How does one protein grip a surface that is greasy in one place and charged in the next? Aromatic rings favor close nonpolar company, while carboxylates need water or a polar partner. That was the problem posed by this site on an aspartate/glutamate leucyltransferase from Gammaproteobacteria.

The target sequence was: MANPCAEGRALSHLESIQFFQSPAHACSYLEGRQATTVFADPERQISTEEYSTLSGLGFRRSGPYVYKPYCQTCQACVPTRVPVRDFFEGRRHRRIRRLNADLSMQITPPRDNETLWLLYQRYIRARHADGDMYPPSREQFSDFLVVGRPEARFIEFSLDERLIAVAVVDWLSDSLSAIYTFFDPSESKRSLGTFAILELISRAKHLGLSFVYLGYWIEQSPKMNYKGDFLPQERLGPSGWQRYPIPPLR

The starting nanobody, numbered sequentially along its chain, was: DVQLVESGGGLVNPGGSLRLSCAASGRISSIRAMGWFRQAPGKEREFVVAIKSSGRTDDAVSLEGRFTISRDNAKNTVYLQINSLRPEDTAVYYCASEKLLPPGLLLLPRGYDYWGQGTLVTVSS

Predicted starting complex, target first:
């Protein structure tokens, strides 16, 4: 089994993890392309430290599964992270913060209750009826977002006493990782998806962490290209993490 | 938990067709995908085709579109239509279900939580 992260050397603390590669399959993001995916062994318990290291190597999670794209001819799925100390808020970001200054925030362990389920259901039906998460079920909500990894927390945003958004976030060794955000679709003027990322960046900075992982940026994908709007950011390429925009020569 | 029961296997002539069924019961609302795998004598279990709860399907590229999955939600049953049968299609065919779909895991036996007992398809030579 190839170890796509190590090429056989720099990952000695990960050497007991077996990795598996999927057969070629249709790409979920870009029509007409073939994809291959690498998975960490689902039967192997992966520590927070191991998961943090894998995240820095471009791995993400879906529920309990830790994976990365490993496509032979396509490099469109670009892992991204924000170096929080260098992050710069533009005019649009400041406006979004003002629009949401009336929200309260609570951090909780992942949980499954009627209020959270109904918000998730409304979100999927309104925003993702054309995707593989449709139709939503409460069991799927639980398996996808509640029963995942011990690092996960919900950041719940409420207007007065009404829950309107949830960010599912993993607390890693030196970073926060944005796993999934769902929100009340009737509150579209608030730009709650962008707001949640801004709050993660602020929180990571307050905690003295270095990064917020945003998952994969895909320039050609309307659903995934917005992740490029948080600047400066780092993008993982063949030579490692690179800063964007590219800094001027000194 | 989910129980899966396959039926419809048997002996067929080359070039013929066969339809396999897989009935699901139990916690069926937890199912996000159902798939068909096959295992020929002396070989590893290989992916054939799957259908997601969304209705979208994925099939093994090497099988050249001869295998089609469909679903009857009223009966909680998926079907595998096998056309233009060849002797190399002789195998035990397994139905499986899973609760969660990271990209690509659908194509691996490790990605499935529950399995049926299998049904034998024999294509005469």
């Amino acid at each position: 089994m190839a170890n796509p992260c190590a090429e056989g050397r720099a990952l000695s603390h990960l050497e007991s993890i077996q990795f598996f590669q999927s057969p070629a399959h249709a790409c979920s993001y870009l029509e007409g392309r073939q994809a291959t995916t690498v998975f960490a062994d689902p039967e192997r318990q992966i520590s927070t430290e191991e998961y943090s290291t894998l995240s820095g190597l471009g791995f993400r999670r879906s529920g309990p599964y830790v994976y990365k794209p490993y496509c032979q001819t396509c490099q469109a799925c670009v892992p991204t992270r924000v170096p929080v100390r260098d992050f710069f808020e533009g005019r649009r970001h400041r406006r979004i913060r003002r629009l949401n200054a009336d929200l309260s925030m609570q951090i909780t362990p992942p949980r499954d209750n009627e209020t959270l389920w109904l918000l998730y259901q409304r979100y999927i039906r309104a925003r993702h009826a054309d995707g593989d998460m449709y139709p939503p079920s409460r069991e799927q909500f639980s398996d996808f977002l509640v029963v995942g990894r011990p690092e996960a927390r919900f950041i719940e945003f409420s207007l007065d006493e009404r829950l309107i958004a949830v960010a599912v976030v993993d607390w890693l060794s030196d970073s926060l990782s944005a796993i999934y955000t769902f929100f009340d679709p009737s509150e579209s003027k608030r730009s709650l998806g962008t707001f949640a990322i801004l709050e993660l960046i602020s929180r990571a900075k307050h905690l003295g962490l270095s990064f917020v992982y945003l998952g994969y940026w895909i320039e050609q994908s309307p659903k995934m290209n917005y992740k490029g709007d948080f600047l400066p950011q780092e993008r993982l390429g063949p030579s490692g993490w690179q800063r964007y925009p590219i800094p001027p020569l000194r | 938990d989910v129980q899966l029961v396959e039926s419809g296997g048997g002996l067929v002539n080359p070039g013929g067709s066969l339809r396999l069924s897989c009935a699901a019961s139990g916690r069926i609302s937890s199912i996000r995908a159902m798939g068909w795998f096959r295992q020929a004598p002396g070989k590893e279990r290989e992916f054939v085709v799957a259908i997601k709860s969304s209705g979208r399907t994925d099939d093994a590229v090497s099988l050249e579109g001869r295998f089609t999955i469909s679903r009857d939600n009223a009966k909680n049953t998926v079907y595998l239509q096998i056309n233009s049968l060849r002797p190399e299609d002789t195998a035990v065919y397994y139905c499986a279900s899973e609760k969660l779909l990271p990209p690509g895991l659908l194509l691996l036996p490790r990605g499935y939580d529950y399995w049926g007992q299998g049904t034998l398809v024999t294509v005469s030579s």

Every structure and binding outcome here came from computation, and none was measured. Each mutant was built on the best design so far, the parent, and compared with it.

The first mutant was L105W/L108N/R110P, all in the binder's CDR3. L105 had rested on target F39 and Y65, L108 on target S22, P23 and F39, and R110 on target F20. Predicted engagement faded sharply. No reliable pose emerged, so I could only suspect that the substitutions disrupted the loop's fit on the aromatic patch.

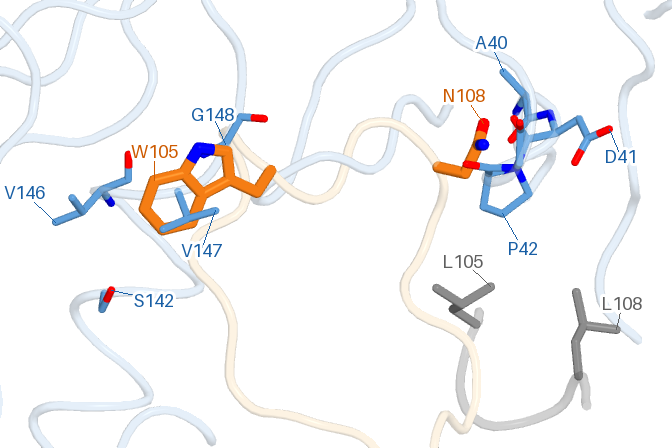
L105W and L108N are overlaid on the parent's pose near target D41, P42 and V146, with old side chains gray, new ones orange and target residues blue. The close-ups each come from a single predicted structure, whose polar contacts are dashed; some don't hold up in repeat predictions, and the text doesn't count them.

Next came D58E/L100K/L105R. Binder D58 had grazed target A26, L100 had lain against target P64 and Y65, and L105 against target F39 and Y65. The thing to know was that this greatly weakened the predicted interaction. The mutant could not be placed with confidence, perhaps because charges had replaced leucines on a nonpolar surface.

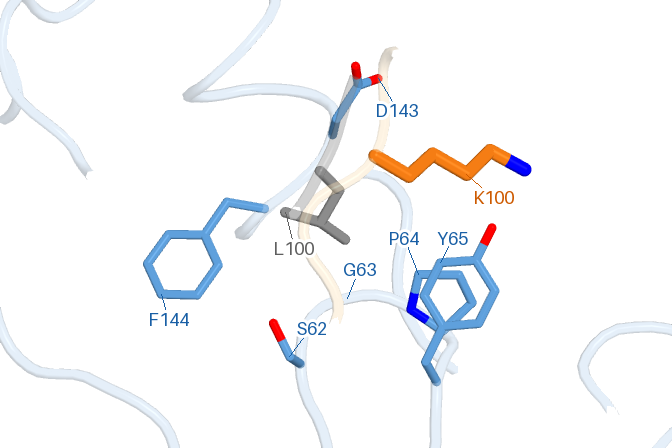
L100K is shown with target P64, Y65, D143 and F144.

In S29N/L100T/L107D, the binder's serine had hydrogen-bonded to target S137 and E139, L100 had met target P64 and Y65, and L107 target P23 and H25. In computed binding, this mutant was far inferior to the parent. Its pose was uncertain, though polar replacements for the leucines offered a plausible cause.

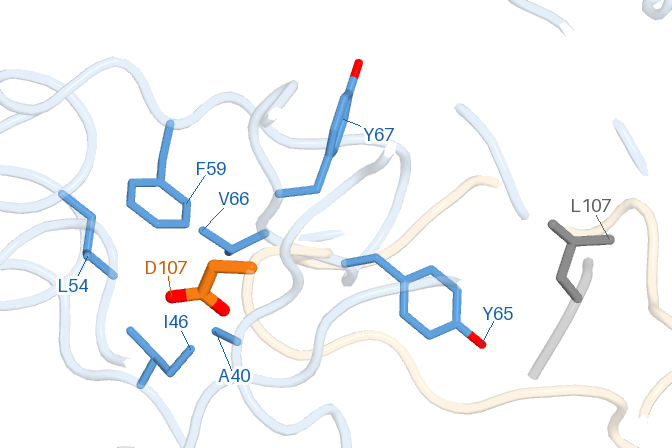
L107D is overlaid on the parent's pose, with target F59, Y65 and Y67.

S30G/S53E changed CDR1 and CDR2. Binder S30 had leaned on target E139, while S53 had brushed target D132, Y134 and P135. Carrying these, the nanobody was expected to be a much weaker binder. There was no trustworthy pose; the glutamate may have repelled target D132, or the glycine loosened CDR1.

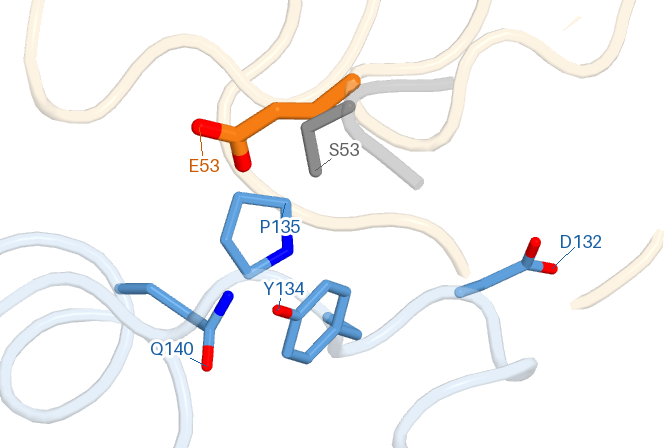
S53E is shown with target D132, Y134 and P135.

P102S/R110I returned to CDR3, where the proline had touched target F39 and Y65, and the arginine target F20. The computed outcome was a more stable complex, and this mutant became the parent. Binder S102 kept only target F39, while I110 settled against target P42 and E43, and R27 gained a salt bridge to target E139. Isoleucine may have suited the proline ring it met, but neither substitution was tested alone.

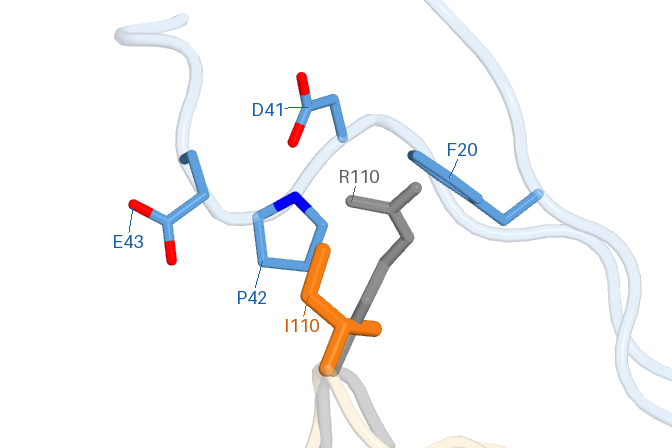
R110I is shown with target F20, P42 and E43.

S29R/S53W/S102I replaced three serines. Binder S29 had hydrogen-bonded to target E139, S53 had skimmed target Y134 and P135, and S102 had touched target F39. Set against the parent, this was a stronger predicted binder, and it took over. R29 formed a salt bridge with target E139, as R27 switched to target D143. I102 reached target F39, S62, Y65 and Y67, while W53 only grazed target P135. Charge pairing and fuller packing probably both helped.

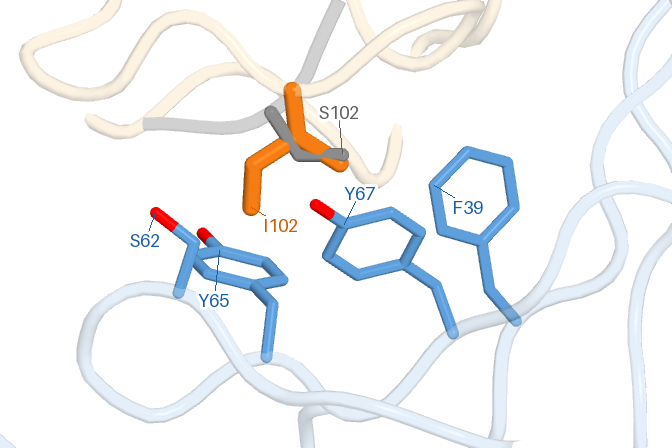
S102I is shown with target F39, S62, Y65 and Y67.

Then came R29K/S54V/P103T/I110L. Binder R29 had engaged target S137 and E139, S54 had hydrogen-bonded to target D132, P103 had met target T37 and Y67, and I110 target F20 and P42. Engagement was predicted to fall steeply. Without a dependable pose, I could not tell whether the conservative swaps, the missing hydroxyl or the lost proline rigidity mattered.

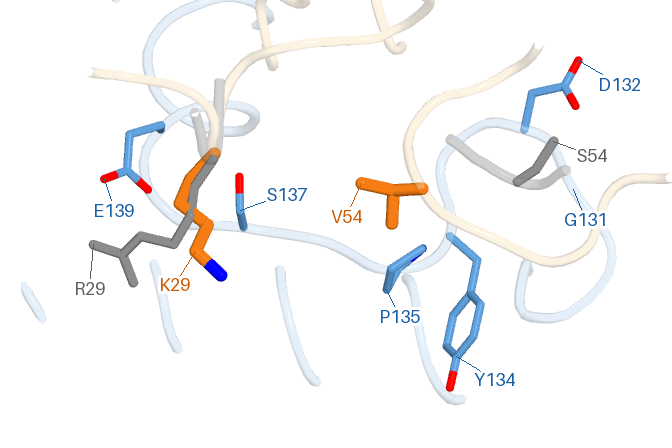
R29K and S54V are overlaid on the parent's pose, with target D132, S137 and E139.

In R56H/E98M/L100V/L107F, binder R56 had formed a salt bridge with target D132, and E98 had lacked a steady partner. L100 had touched target Y65 and F144, and L107 target P23 and H25. Together these greatly strengthened the predicted interaction, giving a new parent. Neither H56 nor M98 held a lasting contact. V100 lay against target Y65 and D143, F107 kept the leucine's partners, and L108 traded target P23 for Q21. A snugger CDR3 was conceivable, but the contacts did not explain so large a gain.

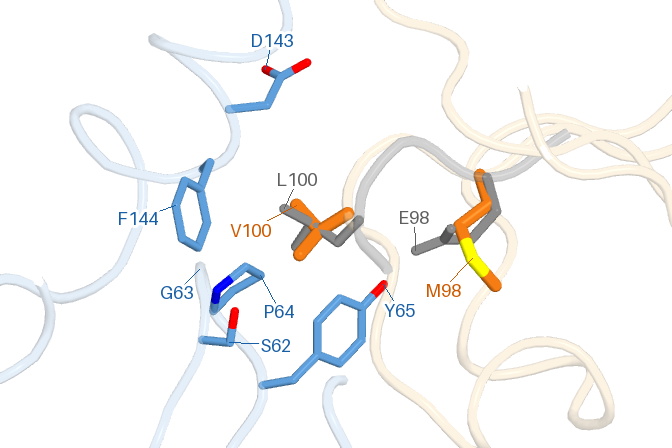
L100V and E98M are shown with target Y65, D143 and F144.

R29D/V100Y/L105F altered the binder's salt bridge to target E139, the valine on target Y65 and D143, and the leucine on target F39 and Y65. In modelled binding, it was far inferior to the parent. Y100 hydrogen-bonded to target D143 and F105 kept the leucine's partners, but D29 hardly reached target S137, and R27 lost its contacts. Reversing a charge beside target E139 seemed the likeliest cause.

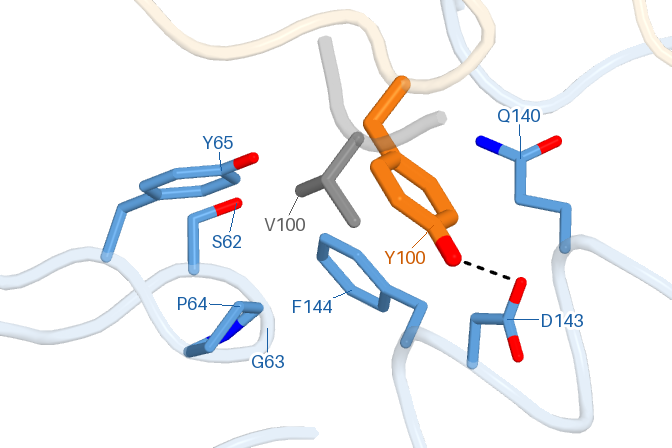
V100Y is shown with target Y65, Q140, D143 and F144.

In S30R/I102T, the serine had rested on target E139, and the isoleucine among target F39, S62, Y65 and Y67. With these substitutions, the nanobody was predicted to bind more weakly. R30 gained a salt bridge to target D143, but R27 lost its own. T102 hydrogen-bonded to target S62 and let go of target Y65. The new polar bonds apparently did not repay those losses.

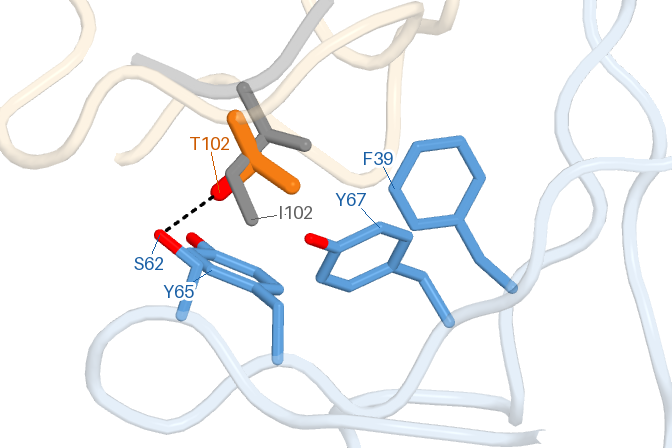
I102T is shown with target F39, S62, Y65 and Y67.

S30N/I102V/F107L/I110T revisited both positions, along with binder F107 on target P23 and H25, and I110 on target F20 and P42. The predicted result was a strongly destabilized complex. N30 and L107 retained their positions' partners, but V102 lost target S62, T110 lost target F20, and R27 disengaged. Shrinking several nonpolar side chains together may have left the interface underfilled.

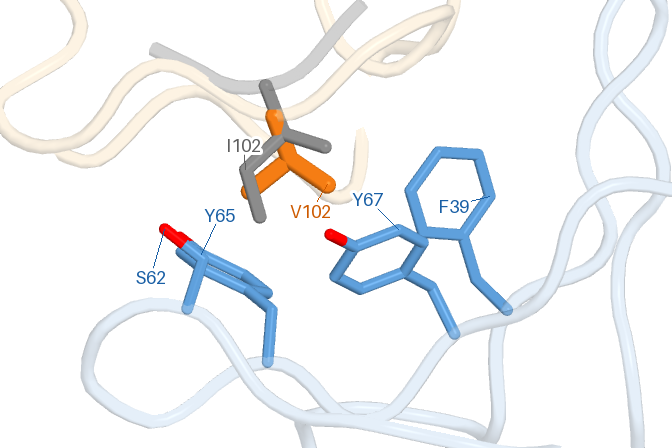
I102V is shown with target F39, S62, Y65 and Y67.

In R29L/V100R/L108N, binder R29 had paired with target E139, V100 had touched target Y65 and D143, and L108 target Q21, S22 and F39. Against the parent, this was a much weaker predicted binder. L29 kept a backbone hydrogen bond to target S137 but could form no salt bridge, and N108 merely brushed target F20. R100 bonded to the backbone of target D143, which presumably could not compensate.

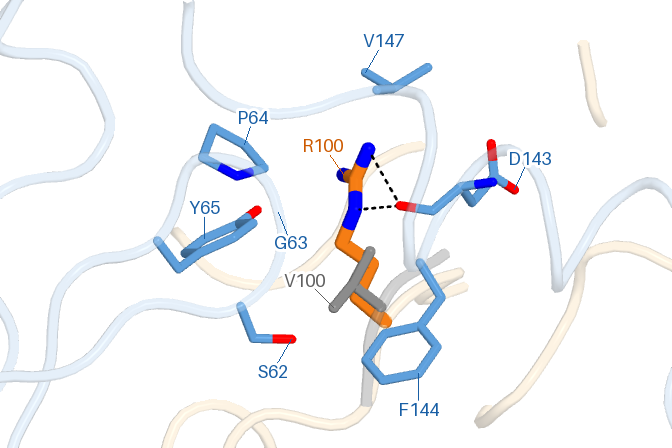
V100R is shown with target P64, Y65 and D143.

G104S/D113N changed a glycine whose backbone had hydrogen-bonded to target H25, and an aspartate at the fringe of target Y65. Modelled engagement dropped sharply. S104 touched target F39 instead, N113 found no steady partner, and the pose shifted, costing R27 and R29 contacts. The loop may have needed glycine's small size or backbone freedom.

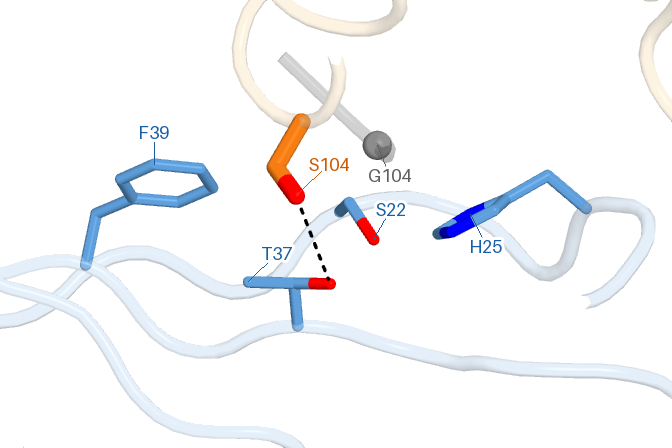
G104S is shown with target S22, H25, T37 and F39.

V100L/L105F/F107R/L108I reworked CDR3. Binder V100 had met target Y65 and D143, L105 target F39 and Y65, F107 target P23 and H25, and L108 target Q21, S22 and F39. The predicted interaction was left about the same, and the parent stayed. L100 added target F144, F105 kept the same partners, R107 held only target P23, and I108 touched target P23 and F39. Binder P103 gained packing while I102 lost some, so gains and losses may have cancelled.

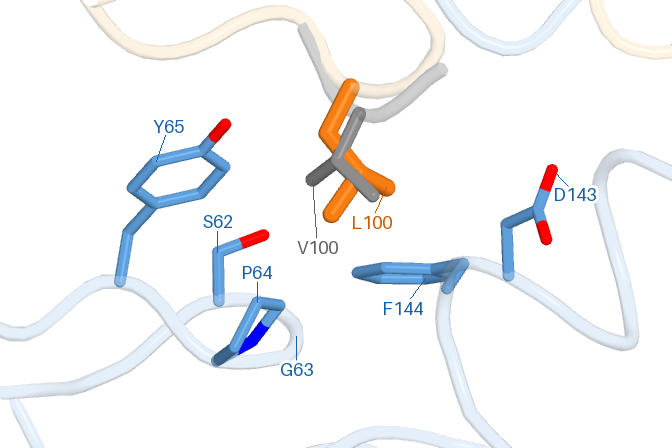
V100L is shown with target Y65, D143 and F144.

In S30G/L101K/G104L/G111P, binder S30 had touched target E139 and L101 target D132, while G104 and G111 had made backbone hydrogen bonds to target H25 and Y65, respectively. This mutant was expected to bind far worse than the parent. No convincing pose appeared; replacing both glycines may have distorted CDR3.

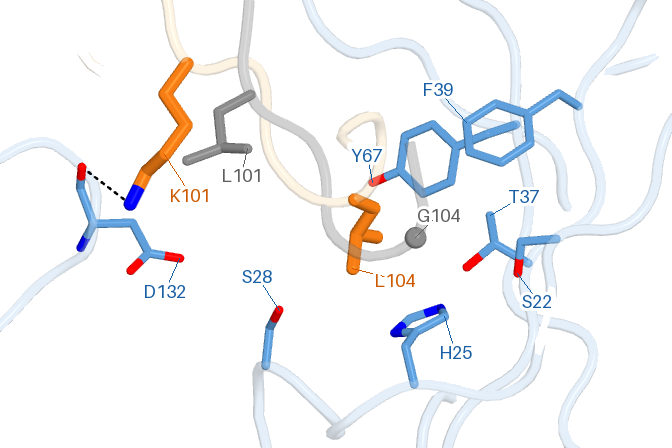
G104L and L101K are shown with target H25, T37, F39 and D132.

The best design overall therefore carried S29R/S53W/R56H/E98M/L100V/P102I/L107F/R110I. It was predicted to bind far better than the starting nanobody, with a confidently modelled interface.

Its sequence was: DVQLVESGGGLVNPGGSLRLSCAASGRIRSIRAMGWFRQAPGKEREFVVAIKWSGHTDDAVSLEGRFTISRDNAKNTVYLQINSLRPEDTAVYYCASMKVLIPGLLFLPIGYDYWGQGTLVTVSS

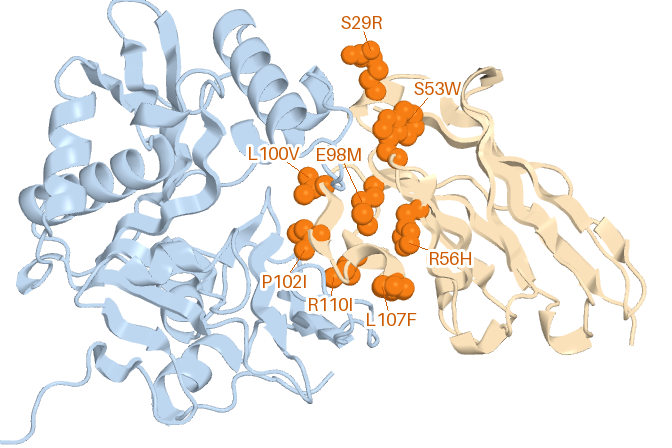
The whole final complex is shown with the target pale blue, the binder pale orange and side chains that differ from the start as orange spheres.

So what did this target want? Bearing in mind that substitutions always came in groups, the predictions favored a nonpolar CDR3 over target F39, Y65 and Y67: isoleucine at binder position 102, valine or leucine at 100, and leucine or possibly phenylalanine at 105. Nearby, they favored leucine or isoleucine at 108, isoleucine at 110 and phenylalanine at 107, although arginine there was tolerated in one combination. Binder G104 and G111 supplied backbone hydrogen bonds and seemed worth keeping.

On the acidic side, the predictions favored binder R29 against target E139, R27 against target D143 and K52 against target D132, with R32 bonding to the backbone of target M133 and P135. They argued against acids facing those carboxylates, polar replacements at binder positions 100, 105 and 108, and giving up nonpolar packing for an extra hydrogen bond.